Client: What is the target?

Consultant: It is a winged helix-turn-helix transcriptional regulator from Cetobacterium, or possibly one domain of that protein.

Client: Here is its sequence: MKIREKYTCPLELAYDILKGKWKMVILYQIHWRGKASLSELENDIVGINQKMLLQHLKELMKFGFVEKYNYEGYPLRVEYFLTENRGKKVVKVLEMMQDIGKEILDEIEK

And here is the starting nanobody: DVQLQESGGGLVQAGGSLRLSCAASGSVSKFKVMGWWRQAPGKEREFVARIDRKGDTALADSVKGRFTISIDSAENTLALQMNRLKPEDTAVYYCFAFKFYPYWGQGTQVTVSS

Structure prediction before any mutation:
Amino acid sequence: MKIREKYTCPLELAYDILKGKWKMVILYQIHWRGKASLSELENDIVGINQKMLLQHLKELMKFGFVEKYNYEGYPLRVEYFLTENRGKKVVKVLEMMQDIGKEILDEIEK
Amino acid sequence: DVQLQESGGGLVQAGGSLRLSCAASGSVSKFKVMGWWRQAPGKEREFVARIDRKGDTALADSVKGRFTISIDSAENTLALQMNRLKPEDTAVYYCFAFKFYPYWGQGTQVTVSS
Repeated sequence: MKIREKYTCPLELAYDILKGKWKMVILYQIHWRGKASLSELENDIVGINQKMLLQHLKELMKFGFVEKYNYEGYPLRVEYFLTENRGKKVVKVLEMMQDIGKEILDEIEK
Repeated sequence: DVQLQESGGGLVQAGGSLRLSCAASGSVSKFKVMGWWRQAPGKEREFVARIDRKGDTALADSVKGRFTISIDSAENTLALQMNRLKPEDTAVYYCFAFKFYPYWGQGTQVTVSS
């Protein structure tokens, strides 16, 4: 995605990077696993395919939330993990969003 | 509602071993991921180990080769076997479980003396 020329608030930039159906869920799934393979993420995130997952991971890495590690050997394996600074910061935000979502979901499912 | 309770913490000398257990109020097979995080005084909570529904495990580099995570289906518990403990392993160890929402235990203190 492209950076806007003007923002009212830095919150808008963070939202632009993180918004959409899957980016926050991808980050949260990596968090609970410590590190995650592409197949683990694809299997556990409803509705995502591998092409979309790779596109989102690329963008999240570009903005410093995620890093990858390439394992040597056969078969070739790649695992993704959250960065120490920006990745850890976003987890705190996601935890609060998860709490709100759970409260609302519990009310709907009553 | 899910409740998690840790046990097995305590004081141990460096080089020793401890086995932590985590009991869940329901079947442990229901969770997508279960695991352990720890928090040392004055530090942020850090990942230790996790196991998924298929039995695939991952451990933090700092504990790899020393700690083993497992599920005991007969006792319906998650376990963390901690061997060759070091003073830097001193922390409160939290059990966590994830299905749709994260659930946390109250924590158990592990203290490793030199």

Where is the site?

Consultant: It covers the target's helical residues Y28, Q29, H31, W32 and R33, the loop at G34 and K35, and nearby helical positions including E40, D44, Q98, K102 and L105. Numbering runs sequentially along each chain, with no antibody scheme. Every structure and binding outcome I describe is computed, not measured.

Client: What does the swap R50D do in CDR2?

Consultant: It is computed to be unfavorable, so the start remains the working design. The binder's R50 forms a salt bridge with target E40, hydrogen-bonds to the backbone of target K35 and rests against target R33, despite their like charges. With aspartate, no reliable pose emerges. A short acid probably cannot replace those links and may repel E40.

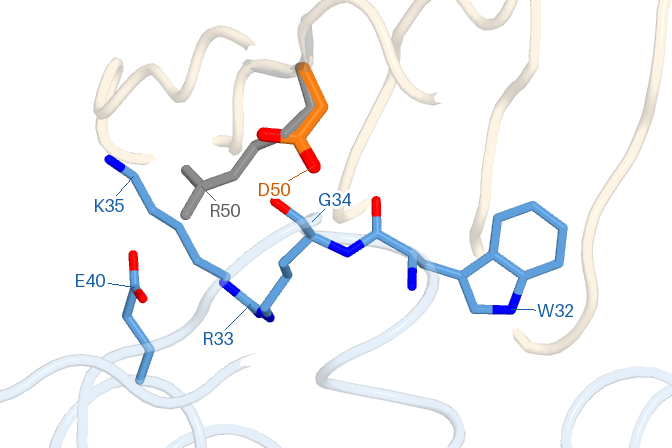
R50D, laid onto the earlier design's pose near target R33, K35 and E40, with the old side chain gray, the new one orange and target residues blue. Here and below, any dashes link polar atoms that lie close in one sampled model; the description keeps to bonds found in a majority of the models.

Client: What about A58Q+P102M, in CDR2 and CDR3?

Consultant: The pair comes out behind in the prediction and is dropped. Binder A58 only grazes target K35, while binder P102 lies against target W32 and Q98. The variant's placement is uncertain. Losing proline's rigidity could matter, but neither swap is isolated.

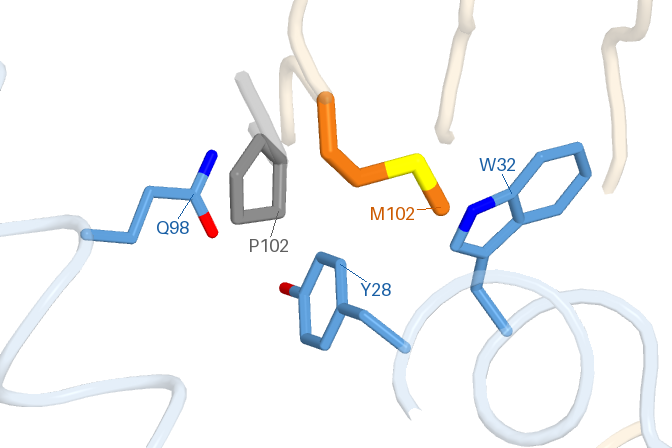
P102M beside target Y28, W32 and Q98.

Client: And Y101F, in CDR3?

Consultant: The predicted effect is neutral, and tyrosine stays. Either ring sits against target Q98 and K102, which suggests the hydroxyl adds little here.

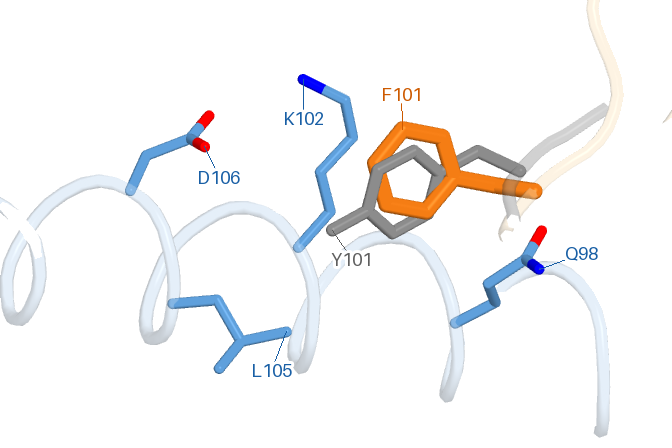
Y101F with target Q98, K102, L105 and D106.

Client: How does V28I fare in CDR1?

Consultant: It comes out level in the prediction and is not kept. Neither side chain has a lasting contact with the target, so the extra carbon seems to have nothing to engage.

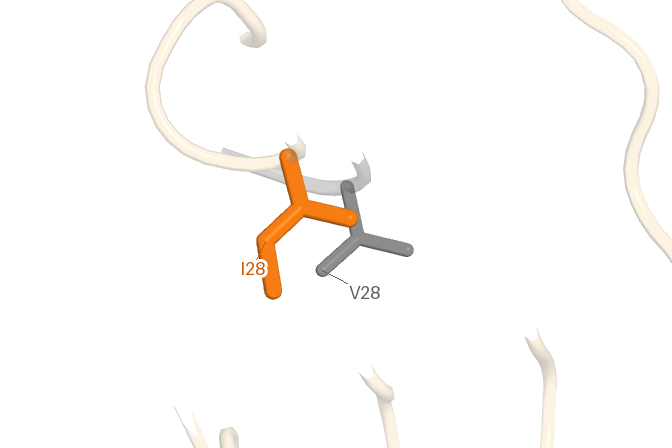
V28I, with no target residue near enough to draw.

Client: What happens with R50L?

Consultant: It is expected to reduce affinity, so arginine stays. Leucine offers a nonpolar surface but cannot make the salt bridge to target E40 or the side-chain hydrogen bond to the target's backbone, and the pose again becomes uncertain. Since both an acidic and a neutral replacement fall behind, the likely common cause is losing arginine's reach and polar links.

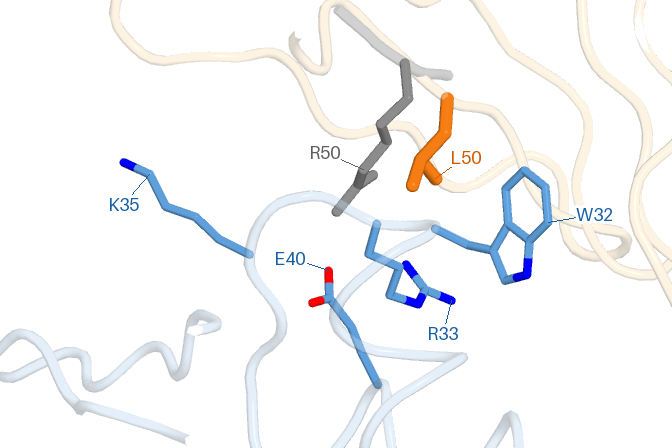
R50L near target W32, R33, K35 and E40.

Client: And R53K, also in CDR2?

Consultant: The calculation shows no real preference, so the working design stands. Both residues are positively charged, and neither touches the target consistently.

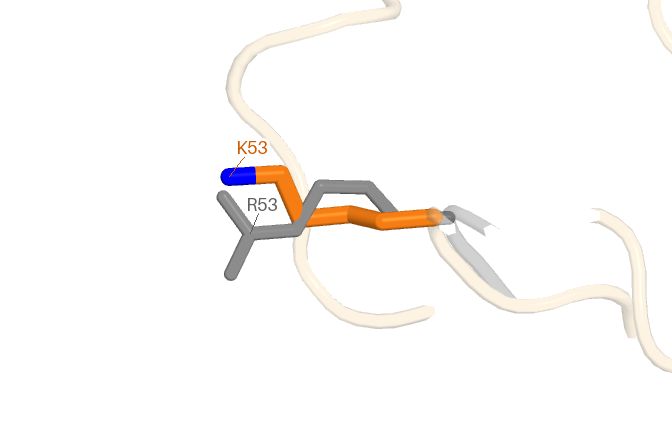
R53K, with no target residue within drawing range.

Client: What does D52H do in that loop?

Consultant: It is computed to be neutral and is set aside. Binder D52 sits near the like charge of target E40. Histidine removes that pairing and both touches and hydrogen-bonds to target D44, but binder V33 loses its contact with target R33. The gains and the loss may cancel.

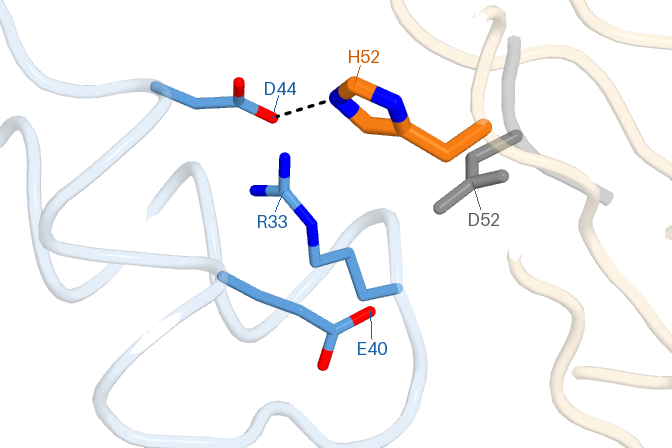
D52H among target R33, E40 and D44.

Client: How about F98Y, in CDR3?

Consultant: The predicted effect is positive, and it enters the working design. The binder's phenylalanine lies against target Y28 and W32. Tyrosine keeps the W32 contact and trades the Y28 contact for a hydrogen bond to target Q29. A ring with a polar edge plausibly suits a spot where an aromatic residue neighbors an amide.

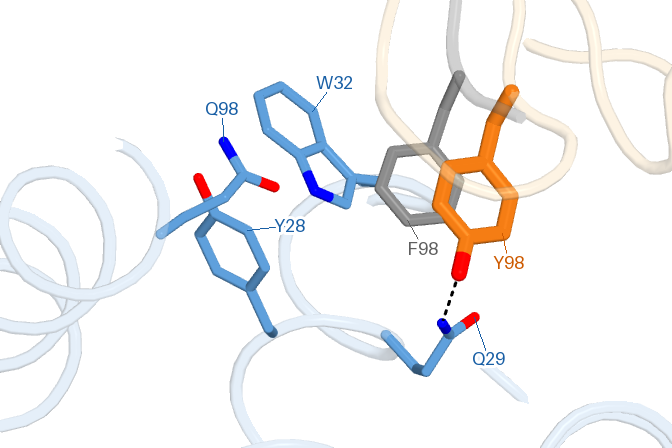
F98Y with target Y28, Q29, W32 and Q98.

Client: And K32Q, in CDR1?

Consultant: This swap is favored by the calculation and is carried forward with F98Y. The binder's lysine barely reaches target D44, so its opposite charge appears underused. Glutamine settles against D44 and hydrogen-bonds to target Q29. Its amide can both donate and accept hydrogen bonds, which may fit this polar patch better.

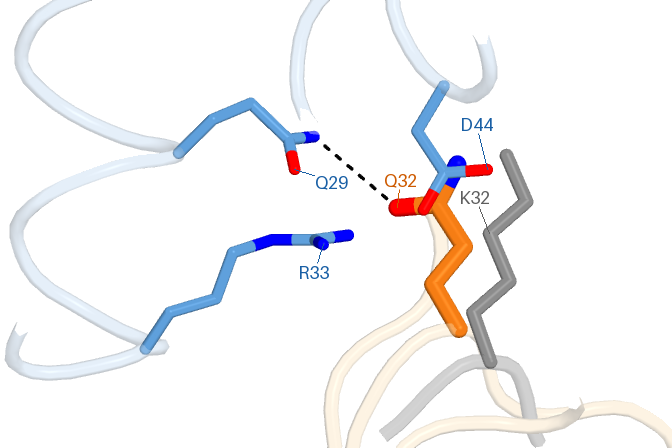
K32Q near target Q29, R33 and D44.

Client: What comes of V33F+D52T, in CDR1 and CDR2?

Consultant: Together they are expected to enhance affinity, and both join the working design. Binder V33 only brushes target W32 and R33 at this stage, whereas phenylalanine presses against both. Threonine removes an acid near target E40 and only lightly touches E40 and R33. Elsewhere, binder P102 loses contact with target Q98. Fuller packing and less repulsion are both plausible causes, but the credit cannot be divided.

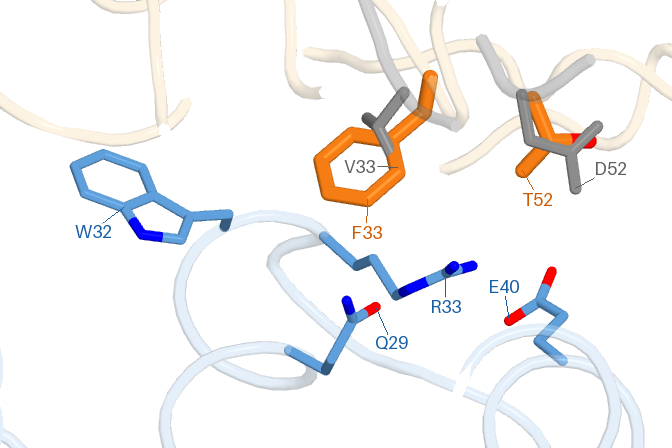
V33F+D52T with target Q29, W32, R33 and E40.

Client: What about P102H, in CDR3?

Consultant: Predicted affinity is about unchanged, so proline stays. Histidine preserves proline's contact with target W32 and adds hydrogen bonds to target Y28 and Q98. The contacts do not explain why this brings no gain.

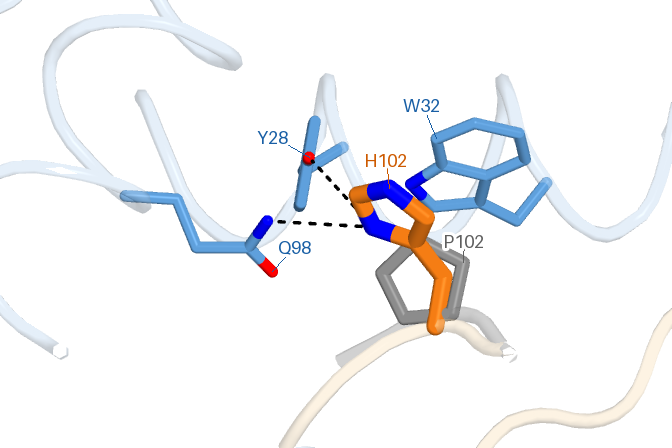
P102H beside target Y28, W32 and Q98.

Client: And Y98V?

Consultant: It is computed to be strongly unfavorable and is discarded. Both tyrosine and valine touch target W32, so the contact partner alone does not explain the drop. My inference is that a small, branched side chain cannot cover the tryptophan as a broad ring does.

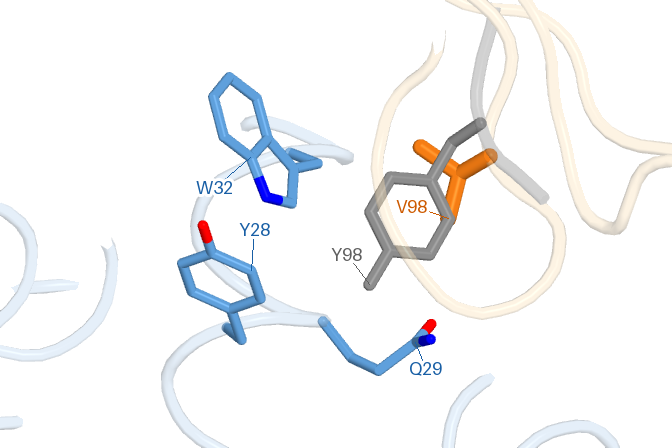
Y98V facing target Y28, Q29 and W32.

Client: How does L59N fare in CDR2?

Consultant: It ties with the working design in the prediction and is not adopted. Leucine and asparagine each just skim target K35. The binder's framework K64 is no longer close to that like charge, without evident benefit.

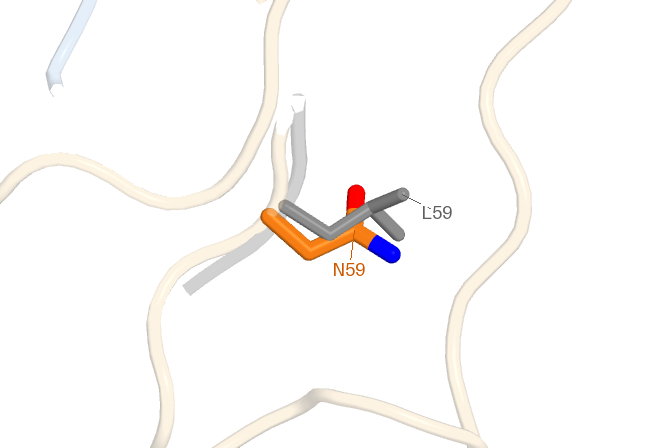
L59N, with no target residue close enough to show.

Client: What does F33Y+Y98F do?

Consultant: It comes out far behind in the prediction, and both swaps are dropped. Binder Y33 retains the contacts with target W32 and R33 and adds a hydrogen bond to target Q29. Binder F98 keeps W32 and regains target Y28. However, binder Q32 loses both its bond to Q29 and its contact with target D44, perhaps because the new hydroxyl competes for Q29. Y98F also undoes an earlier gain, so F33Y cannot be blamed alone.

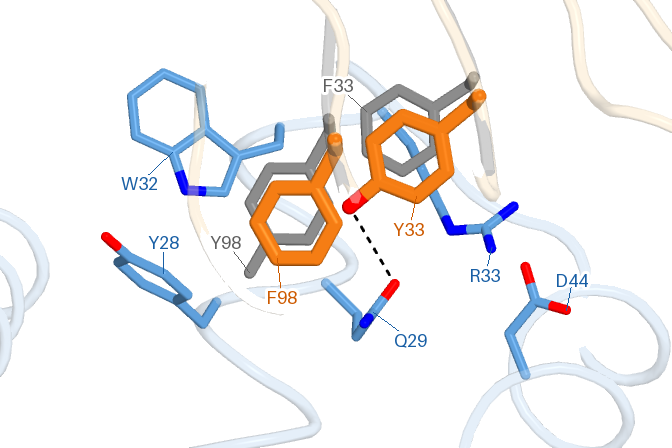
F33Y+Y98F among target Y28, Q29, W32, R33 and D44.

Client: And D56N+Y98F, in CDR2 and CDR3?

Consultant: The predicted effect is negative, leaving the working design as it is. Asparagine removes the like charge near target E40 and hardly touches it. Binder F98 again meets target Y28 as well as W32, while binder F100 loses contact with target L105. Reverting position 98 could account for the decline, so the value of D56N alone is unknown.

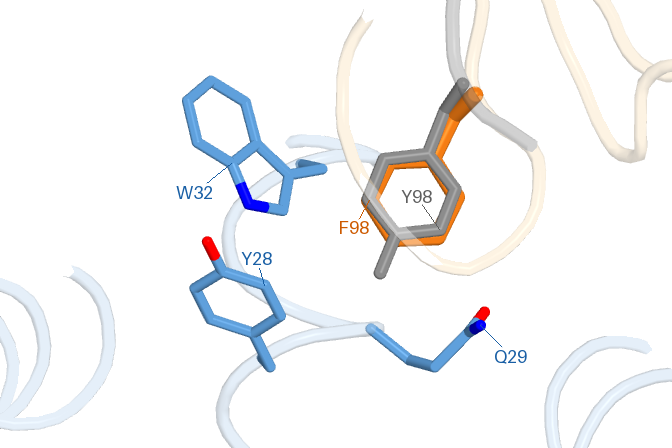
Y98F near target Y28, Q29 and W32.

Client: What about Y98W?

Consultant: The calculation rates it about equal, and tyrosine is retained. Tryptophan keeps the contact with target W32 and adds target Y28. Binder Q32 loses its bond to target Q29, and binder R50 is no longer near the charge of target R33. Across the variants, a large ring with a polar group seems to suit position 98 best, though tyrosine's own bond to Q29 does not persist in later structures.

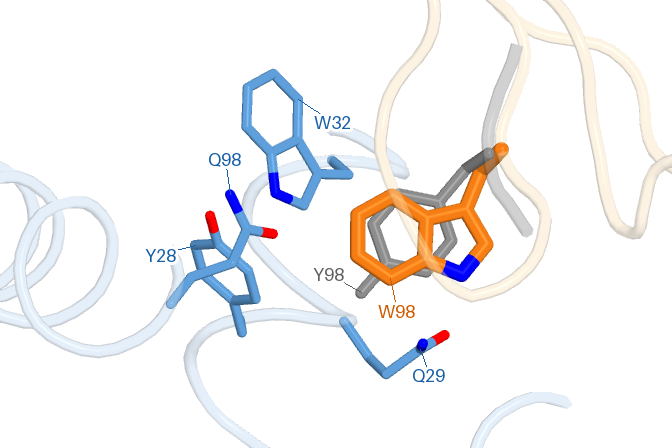
Y98W with target Y28, Q29, W32 and Q98.

Client: What does R53K do in the current working design?

Consultant: Its predicted effect is again negligible, and arginine stays. Binder R53 now grazes target D44, whereas lysine makes no stable contact. The like-charge pairing of binder R50 and target R33 also disappears. Position 53 appears peripheral.

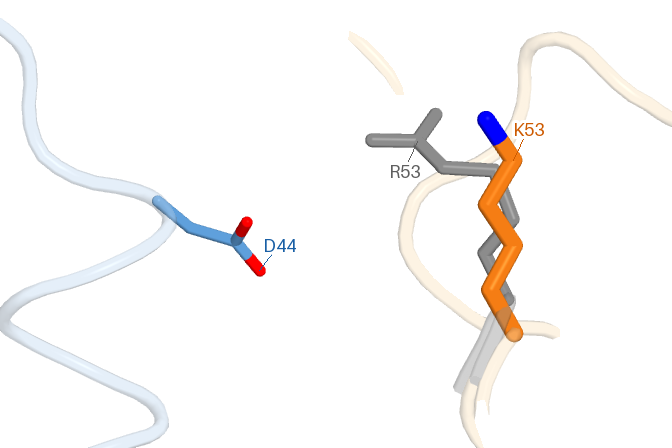
R53K near target D44.

Client: And A58L+F100Y, in CDR2 and CDR3?

Consultant: The pair is heavily disfavored by the calculation and is not kept. Leucine extends alanine's contact with target K35 to include G34, and the ring at binder position 100 shifts from target L105 to V46. Binder Y98 gains target Y28, but framework F47 loses target R33. The like-charge pairings of binder R50 and K64 vanish too. Such widespread changes suggest a shifted fit, which either swap could cause.

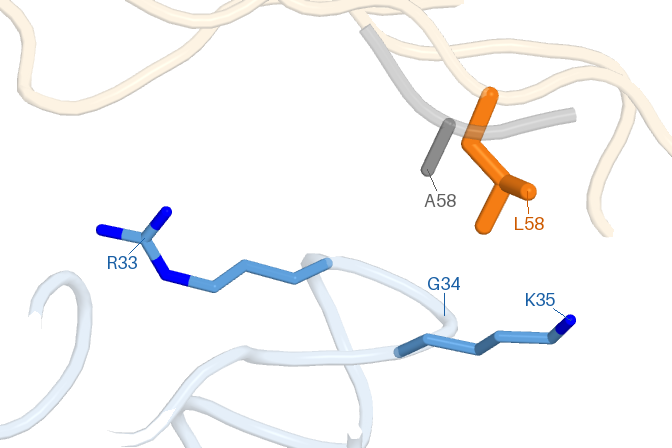
A58L against target R33, G34 and K35.

Client: Which design is best overall?

Consultant: The one carrying K32Q+V33F+D52T+F98Y. It comes out far ahead of the start in the prediction, with moderate confidence in its interface.

Its sequence is: DVQLQESGGGLVQAGGSLRLSCAASGSVSKFQFMGWWRQAPGKEREFVARITRKGDTALADSVKGRFTISIDSAENTLALQMNRLKPEDTAVYYCFAYKFYPYWGQGTQVTVSS

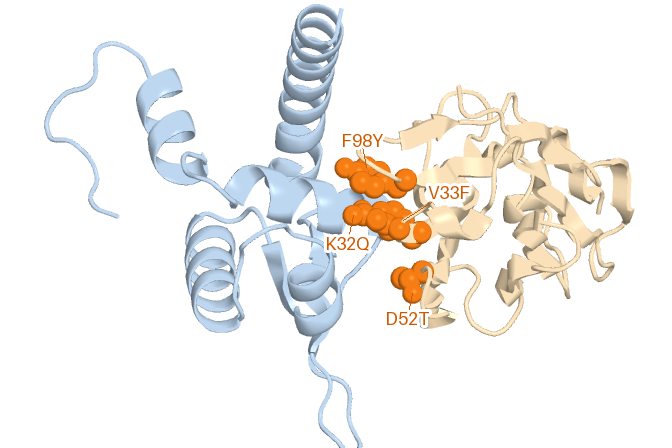
The whole final complex, with the target pale blue, the binder pale orange and side chains that differ from the start as orange spheres.

Client: So what does this target want from a binder?

Consultant: The predictions favor surrounding target W32 with rings. Binder F33, W37, F96, Y98, P102 and W104 all touch it, though the two tryptophans and F96 are never varied. Position 98 does best with tyrosine or tryptophan. Phenylalanine at 33 is supported only together with threonine at 52.

Around that core, the calculations favor arginine at binder position 50, reaching target E40 and the backbone of R33 and K35, and glutamine at 32, meeting target Q29 and D44. Binder F100 covers target L105, and either tyrosine or phenylalanine at 101 serves against target Q98 and K102. The swaps tried at binder positions 28, 53 and 59 change little.

The predictions argue against aspartate or leucine at 50, against valine or phenylalanine in place of the binder's Y98, and against the pairs A58Q+P102M and A58L+F100Y. They do not consistently reward extra hydrogen bonds or the removal of like charges, so judge each new contact alongside whatever it displaces.